Antibody Fv design against UPF0102 protein H8F24_15445

The target was UPF0102 protein H8F24_15445 from Synechococcales, possibly a single domain of it.

Target sequence: MGLHRRCKASTRERGQGAEDWAALLLQRHGWTVLARNWWCRWGELDLVLAKPRRLLLVEVKARGRSGRDGGGVAAFGVIKRRRLARAWACWLAAHPHLGDRPVEVVLALVPLPVGLDAVRWLRIEAGLG

Starting Fv, with heavy and light chains each numbered sequentially: VH: QVQLQESGPGLVKPSETLSLTCSVSGGSVSNALLTWIRQPPGKGLEWVGYIYNSKPTAYNPSLKSRITISVAPSKNHFSLELTSMTAADTAVYYCARTTWTDDTQRTYWGQGTLVTVSS VL: DIVMTQSPVSLPVTPGEPASISCNSSQSFENQNILQGLDWYLQKPGQSPKLMIYLISKRAFGVPDRFSGSGSGTDFTLKISRVEAEDVGVYYCMQTVTIPDTFGPGTRVDIK

Folding the sequences together gives this model.
Amino acid sequence: MGLHRRCKASTRERGQGAEDWAALLLQRHGWTVLARNWWCRWGELDLVLAKPRRLLLVEVKARGRSGRDGGGVAAFGVIKRRRLARAWACWLAAHPHLGDRPVEVVLALVPLPVGLDAVRWLRIEAGLG
Amino acid sequence: QVQLQESGPGLVKPSETLSLTCSVSGGSVSNALLTWIRQPPGKGLEWVGYIYNSKPTAYNPSLKSRITISVAPSKNHFSLELTSMTAADTAVYYCARTTWTDDTQRTYWGQGTLVTVSS
Amino acid sequence: DIVMTQSPVSLPVTPGEPASISCNSSQSFENQNILQGLDWYLQKPGQSPKLMIYLISKRAFGVPDRFSGSGSGTDFTLKISRVEAEDVGVYYCMQTVTIPDTFGPGTRVDIK
């Protein structure tokens, strides 16, 4: 037995680095982080943020150099939207005082290594509906 | 009450590596944006880079291959290493710490330390 | 890189009078509905810079209400409604939206 317990693979560590980066950028620009990696039986929310009259739901995708076909954007289809909508409903049920704020859904594509290239912020124009 | 203090050599020879340390008191280096900024004598401010939560870093692309920013949480310090120094790197170097609470940004700077690159 | 410019380069002021400093970015900040930010710093002679305004218009802790910031797009302004002697120094704007963070070249405010 080693002297330490290992968490899961480096893929999860890279994803957390990208999430930390996206959260930092949003905080620097006036957003308050309400939730990170929030989980329910229907799915997971990466980041939930607020301004006094707005909510932001951000899904974070870390991208290496092999993302030339827009894989993260292309993978954000109907099934992922439906999963996100269910998780969002769970989150709102747990936070009823925030239900009156409009929510905007954004995909943050974070190039790796973080900090070299700009994050791409892609709005999901139809929302989760 | 949050105070930052830069320390390190005031004189560096060309081609050598600058190593600066910022000591933080009255606040933690954890969950904070830790930044290095420099100001050449008589000139404006230049962002060198920052590190957040000991992991994500961002460096000025003009310096990127020469910069390393790191955190020593047990000592409540963070550090800058800048390799291959030239006369163009002569500047006052500042460290800074930024946090956010209840939509309020709080940013504190150190007093600065002059680093001169001279043969 | 986003280039920040400031005008004027030097601003002689009379205590009690208003002052205004402009800051311009070379391009609009992408995604400004999500990422918006412009900071103003004052560097008094012999001191380190101090944050005065963040997020375009929010006063930092301890900053008098005679200081205000405004702007959008590429054009930003710092105003001092009644200049006091303690307001002397170099004012820098800084954008934090696009890496690298960049400062304006500074505006020197001096008493006439």

All structures and binding effects described here were predicted by computer, and none was measured.

Trial 1. The variant combining heavy Y52→F, W100→F and D103→E with light L35→I was predicted to bind more avidly than the starting design. In CDR-H2, heavy F52 stayed against target L24 but, lacking a hydroxyl, lost the hydrogen bond to target Q27. In CDR-H3, heavy F100 still lay against target Q27 and R28, giving up the tryptophan's contact with L24 and its bond to the Q27 backbone. Heavy E103 exchanged a hydrogen bond to target T32 for contact with P52. Light I35, in CDR-L1, kept the leucine's largely hydrophobic partners, target L25, L26, H29 and W121, and light N31 gained a bond to the W121 backbone. The three lost hydrogen bonds were evidently dispensable in this combination, though no single mutation could be credited. All four were carried forward as the current lead.

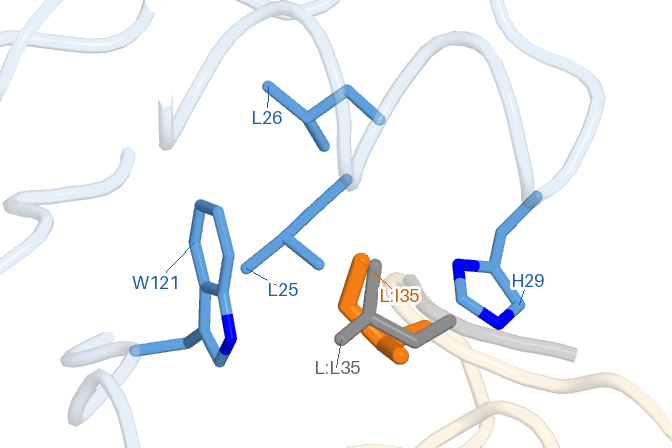
Light L35→I beside target L25, L26, H29 and W121, with the old side chain gray, the new one orange and target residues blue. Throughout, dashed lines are the polar contacts of just the one model drawn; the text goes by what most predictions agree on, which may be fewer bonds.

Trial 2. Heavy F100→L with light I34→T, V97→D and I99→Y came out far worse than the current lead in predicted binding. The variant could not be placed reliably on the target, so only the old contacts offered clues. Heavy F100 had covered target Q27 and R28, and light I34 had rested on target V106 and W121. In CDR-L3, light V97 had grazed target H29 and light I99 had touched target W21. Losing nonpolar surface while bringing a charge near the interface may have been the problem, but the causes could not be separated. None of the mutations was kept.

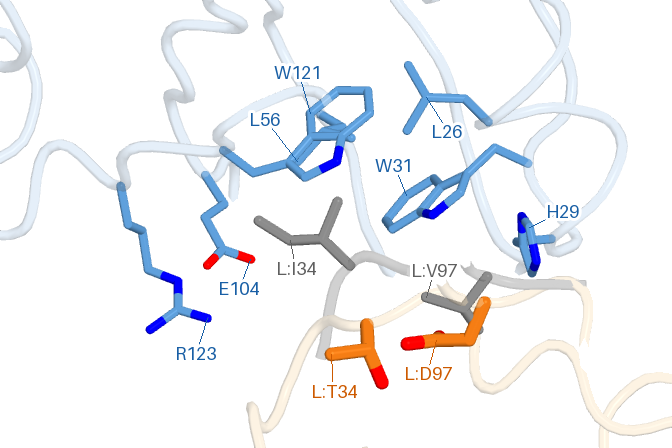
Light I34→T and V97→D, laid onto the earlier design's pose, near target L26, H29, W31, L56, E104, W121 and R123.

Trial 3. Binding after heavy F52→L was predicted to be weaker. Both side chains contacted target L24, on the helix at the centre of the site, and light Q36 even gained a backbone hydrogen bond to target H29. The contacts therefore did not explain the decline. One possibility was that a broad aromatic ring covered L24 better than a branched aliphatic group. Heavy F52 stayed.

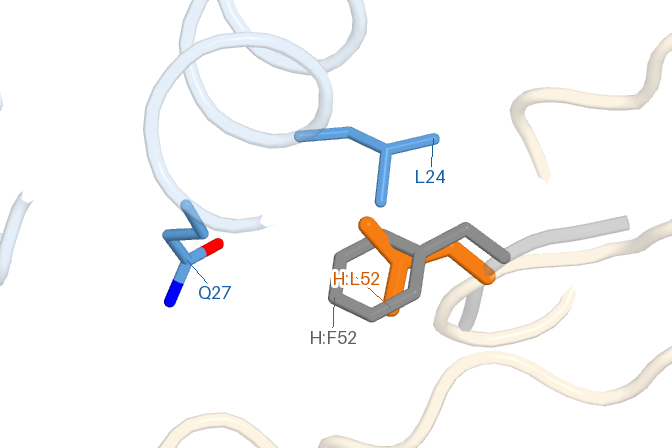
Heavy F52→L beside target L24 and Q27.

Trial 4. Introducing heavy D102→G gave an improvement in predicted binding. This CDR-H3 aspartate had only brushed target T32, and the glycine made similarly faint contact with target Q27, G30 and T32. The clearer changes were nearby: heavy Q105 gained a hydrogen bond to the backbone of target R28, while heavy E103 left target P52. Glycine carries no charge and allows unusual backbone angles, so it may have let the loop settle around the end of the target helix. The variant became the current lead.

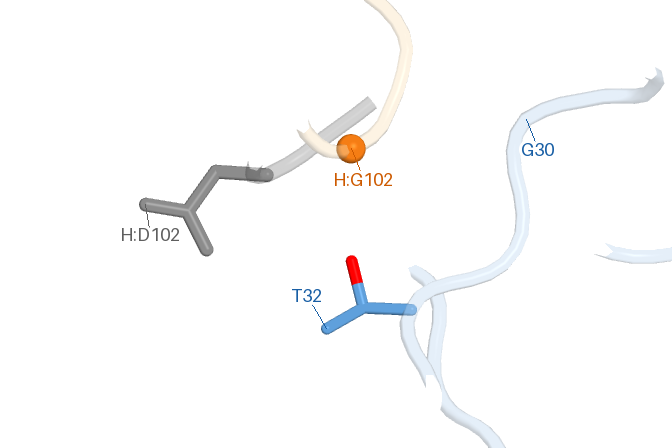
Heavy D102→G near target G30 and T32.

Trial 5. What heavy P56→L did, in the prediction, was boost binding. The CDR-H2 proline had rested on target D20 and W21. Leucine kept both contacts and also reached target L24, a turn further along the helix, although light I99 lost its contact with W21. The longer nonpolar side chain probably covered more of the greasy patch formed by W21 and L24. This mutation joined the current lead.

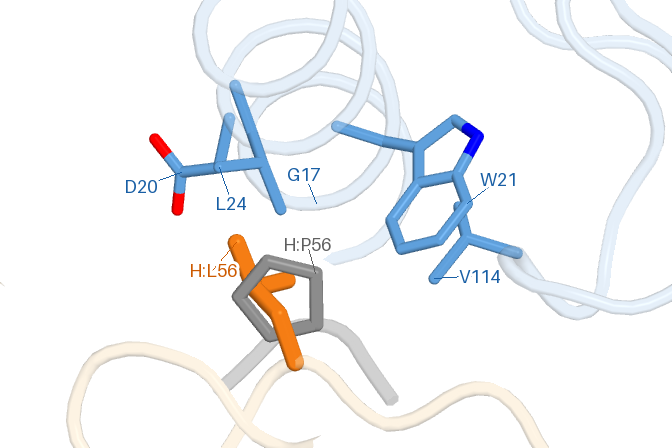
Heavy P56→L among target G17, D20, W21, L24 and V114.

Trial 6. With heavy Y50→W on the binder, predicted affinity roughly matched that of the current lead. The CDR-H2 tyrosine had contacted target W21, and the larger indole added target L24. However, heavy L33, in CDR-H1, lost its own contact with L24, and heavy A58 lost target G115. The bigger ring seemed to redistribute the packing without improving it, and heavy Y50 was retained.

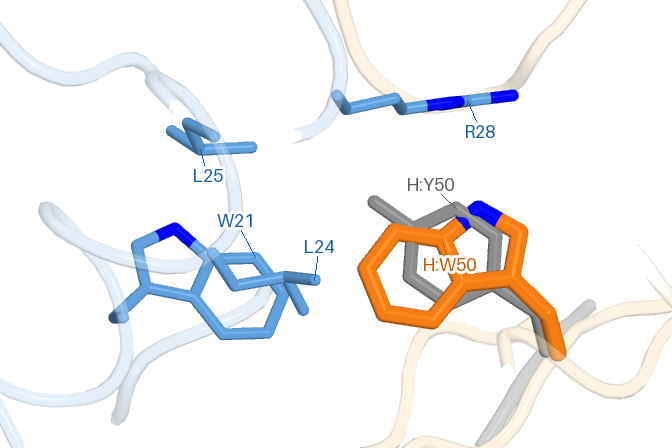
Heavy Y50→W beside target W21, L24, L25 and R28.

Trial 7. The variant with heavy Y50→V and L56→I and light T96→I and V97→G was expected to bind far less avidly than the current lead. Heavy V50 scarcely reached target W21. Heavy I56 kept W21 but traded target D20 and L24 for G17 and V114. In CDR-L3, light I96 retained its backbone bond to target H29 but had no hydroxyl for the side-chain bond, while light G97 remained marginal. Elsewhere, new contacts included a hydrogen bond from light N33 to target R123, and losses included the bond from heavy Q105 to target R28. Poorer coverage of the helix and weaker anchoring of H29 were plausible causes, though neither was isolated. The set was discarded.

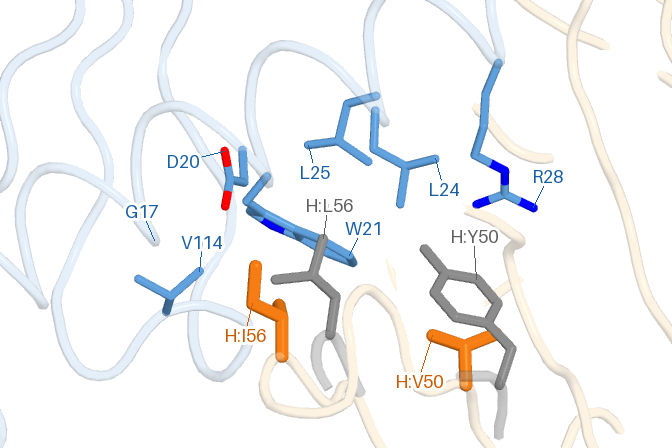
Heavy L56→I and Y50→V with target G17, D20, W21, L24, L25, R28 and V114.

Trial 8. Light L55→S, set against the current lead, was worse in predicted binding. The CDR-L2 leucine had leaned on target H29, whereas serine formed a hydrogen bond to that residue's backbone. Heavy F100 gained contact with target L24 and heavy G102 bonded to target T32, but heavy L56, heavy E103 and light I35 lost target L24, G30 and L26, respectively. An interface hydrogen bond often just replaces one made to water, so the new bonds may not have repaid the lost nonpolar cover. The leucine was kept.

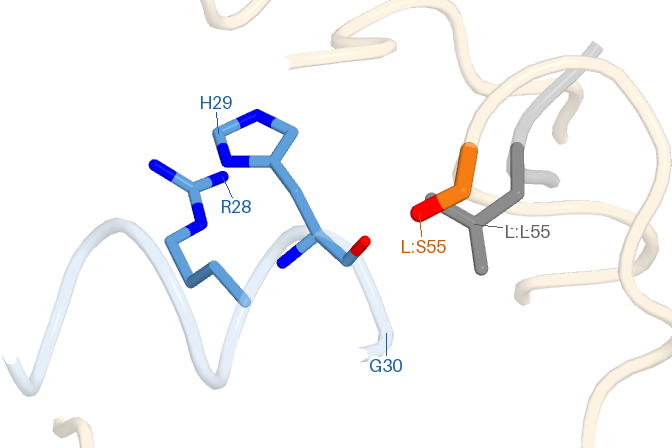
Light L55→S beside target R28, H29 and G30.

Trial 9. Binding after light G37→K was computed to be weaker. This CDR-L1 glycine had hardly touched target H29, while lysine pressed against both R28 and H29 of the target. Heavy Q105 lost its bond to the R28 backbone, light T96 lost its backbone bond to H29, and light I34 left target V106. The long side chain probably crowded a tight junction, and a positive charge beside an arginine may have added to the cost. Light G37 remained.

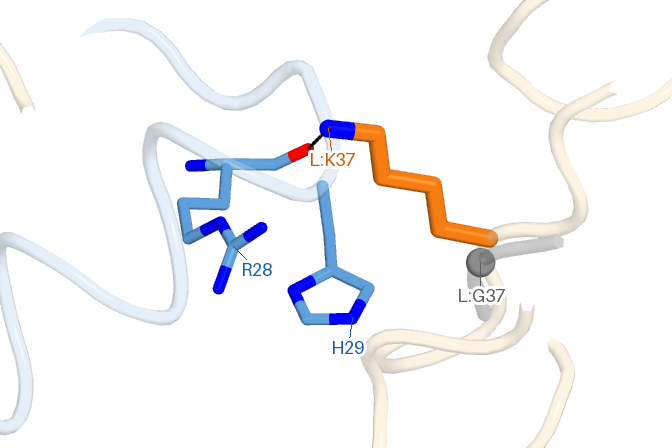
Light G37→K beside target R28 and H29.

Trial 10. Introducing heavy L33→A with light I34→W, T96→H and T98→Y brought a large decline in predicted binding. Heavy L33 had contacted target L24 and R28, but alanine made no lasting contact. Light H96 lost the threonine's side-chain bond to target H29, and heavy Q105 again lost its bond to target R28. There were gains too: light W34 added contact with target W121 and a hydrogen bond to target E104, light Y98 settled against target A118, and heavy Y50 bonded to R28. Additions at the edges apparently could not offset losses along the helix, although individual effects were unknown. The current lead stood.

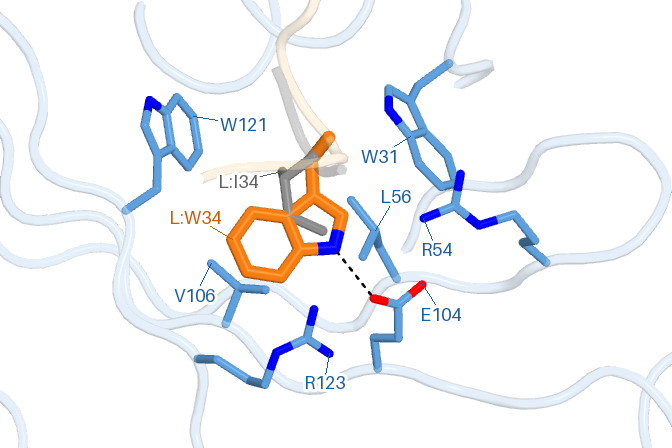
Light I34→W among target W31, R54, L56, E104, V106, W121 and R123.

Trial 11. What light I34→L did, essentially, was leave predicted binding as it was. Both residues made a backbone hydrogen bond to target W31 and rested on target L56 and V106, with leucine touching target W121 in place of R123. This patch on the target's strands seemed to accept either aliphatic shape, and the backbone bond did not require a particular one. Light I34 was retained.

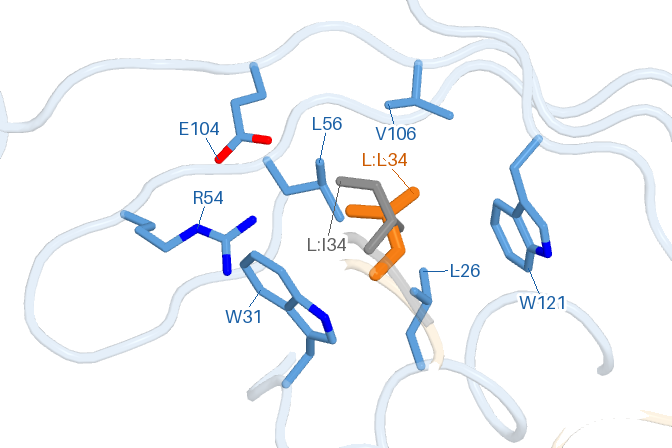
Light I34→L among target L26, W31, R54, L56, E104, V106 and W121.

Trial 12. With heavy T57→R on the binder, predicted affinity was about level with the current lead. Threonine and arginine alike only skimmed target W21, V114 and G115. This CDR-H2 side chain probably faced mostly solvent, where extra length and charge mattered little. The mutation was not adopted.

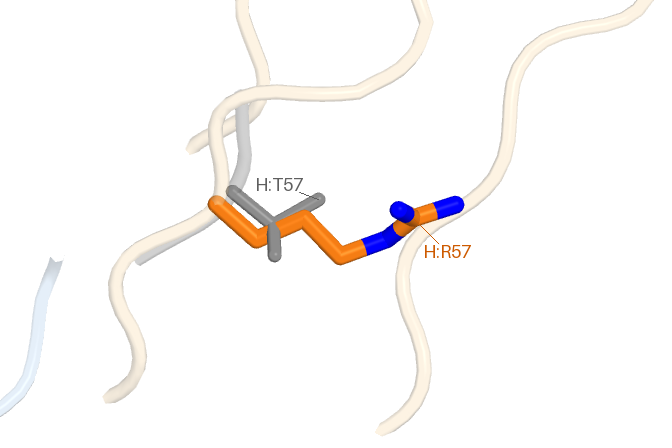
Heavy T57→R, with no target residue close enough to be drawn.

Trial 13. The variant carrying light N33→G, I35→T, G37→Y and D101→S was predicted to bind far less avidly than the current lead. No dependable binding arrangement emerged, so the new contacts were unknown. Previously, light N33 had made a backbone bond to target R54, light I35 had sat among target L25, L26, H29 and W121, and light D101, in CDR-L3, had formed a salt bridge with target R28. The mutations made a hydrophobic anchor polar, removed that charge pair and put bulk at light 37, where lysine had already fared poorly. Any of these could have contributed, and none was carried forward.

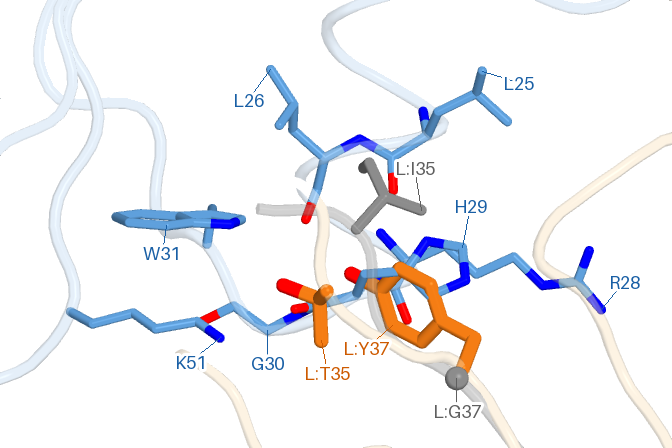
Light I35→T and G37→Y, laid onto the earlier design's pose, near target L25, L26, R28, H29, G30, W31 and K51.

Trial 14. Light N33→W, compared with the current lead, was about equivalent in predicted binding. Tryptophan preserved the backbone bond to target R54 and spread over target V106, W121, L122 and R123, while light I34 gained target L26 and W121. The contacts did not explain why so much added packing brought no clear benefit. Light N33 stayed.

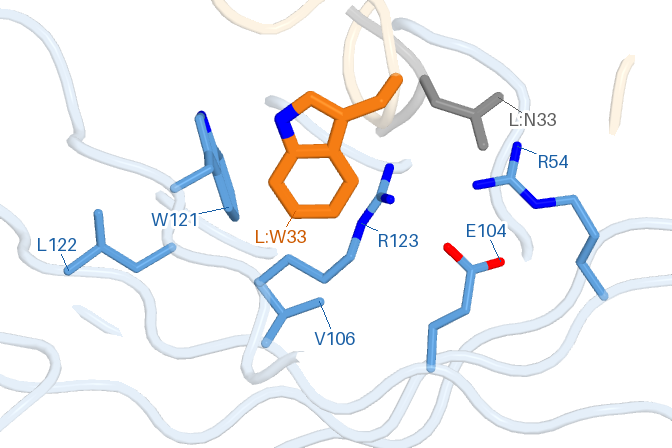
Light N33→W beside target R54, E104, V106, W121, L122 and R123.

The best design overall was the one reached in trial 5, carrying heavy Y52→F, P56→L, W100→F, D102→G and D103→E and light L35→I. It was predicted to bind far better than the starting design, with a confidently modelled interface.

Final sequence: VH: QVQLQESGPGLVKPSETLSLTCSVSGGSVSNALLTWIRQPPGKGLEWVGYIFNSKLTAYNPSLKSRITISVAPSKNHFSLELTSMTAADTAVYYCARTTFTGETQRTYWGQGTLVTVSS VL: DIVMTQSPVSLPVTPGEPASISCNSSQSFENQNIIQGLDWYLQKPGQSPKLMIYLISKRAFGVPDRFSGSGSGTDFTLKISRVEAEDVGVYYCMQTVTIPDTFGPGTRVDIK

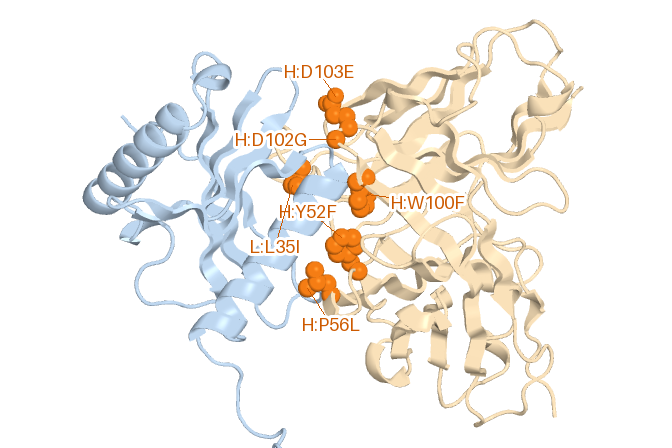
The whole final complex, with the target pale blue, the binder pale orange and side chains that differ from the start shown as orange spheres.

The predictions favored a binder that enclosed the target helix from D20 to H29. On the heavy chain, that meant nonpolar cover for target W21 and L24: an aromatic residue at 50, phenylalanine over leucine at 52, and leucine over proline at 56, supported by L33. Heavy F100 lay over target Q27 and R28, and glycine was preferred to aspartate at heavy 102. On the light chain, the favored design placed aliphatic residues at 34 and 35 against the patch spanning helix and strands, leucine at 55 against target H29, and glycine at 37.

Its polar anchors included light D101 paired with target R28, light T96 bonded to target H29, heavy Q105 bonded to the target R28 backbone, and heavy K55 paired with target D20, although none was mutated on its own. The predictions argued against bulk or positive charge at light 37, against trading nonpolar cover for a hydrogen bond at light 55, and against stripping several helix contacts at once. Larger side chains at heavy 50, heavy 57 and light 33 were tolerated but offered no clear predicted gain.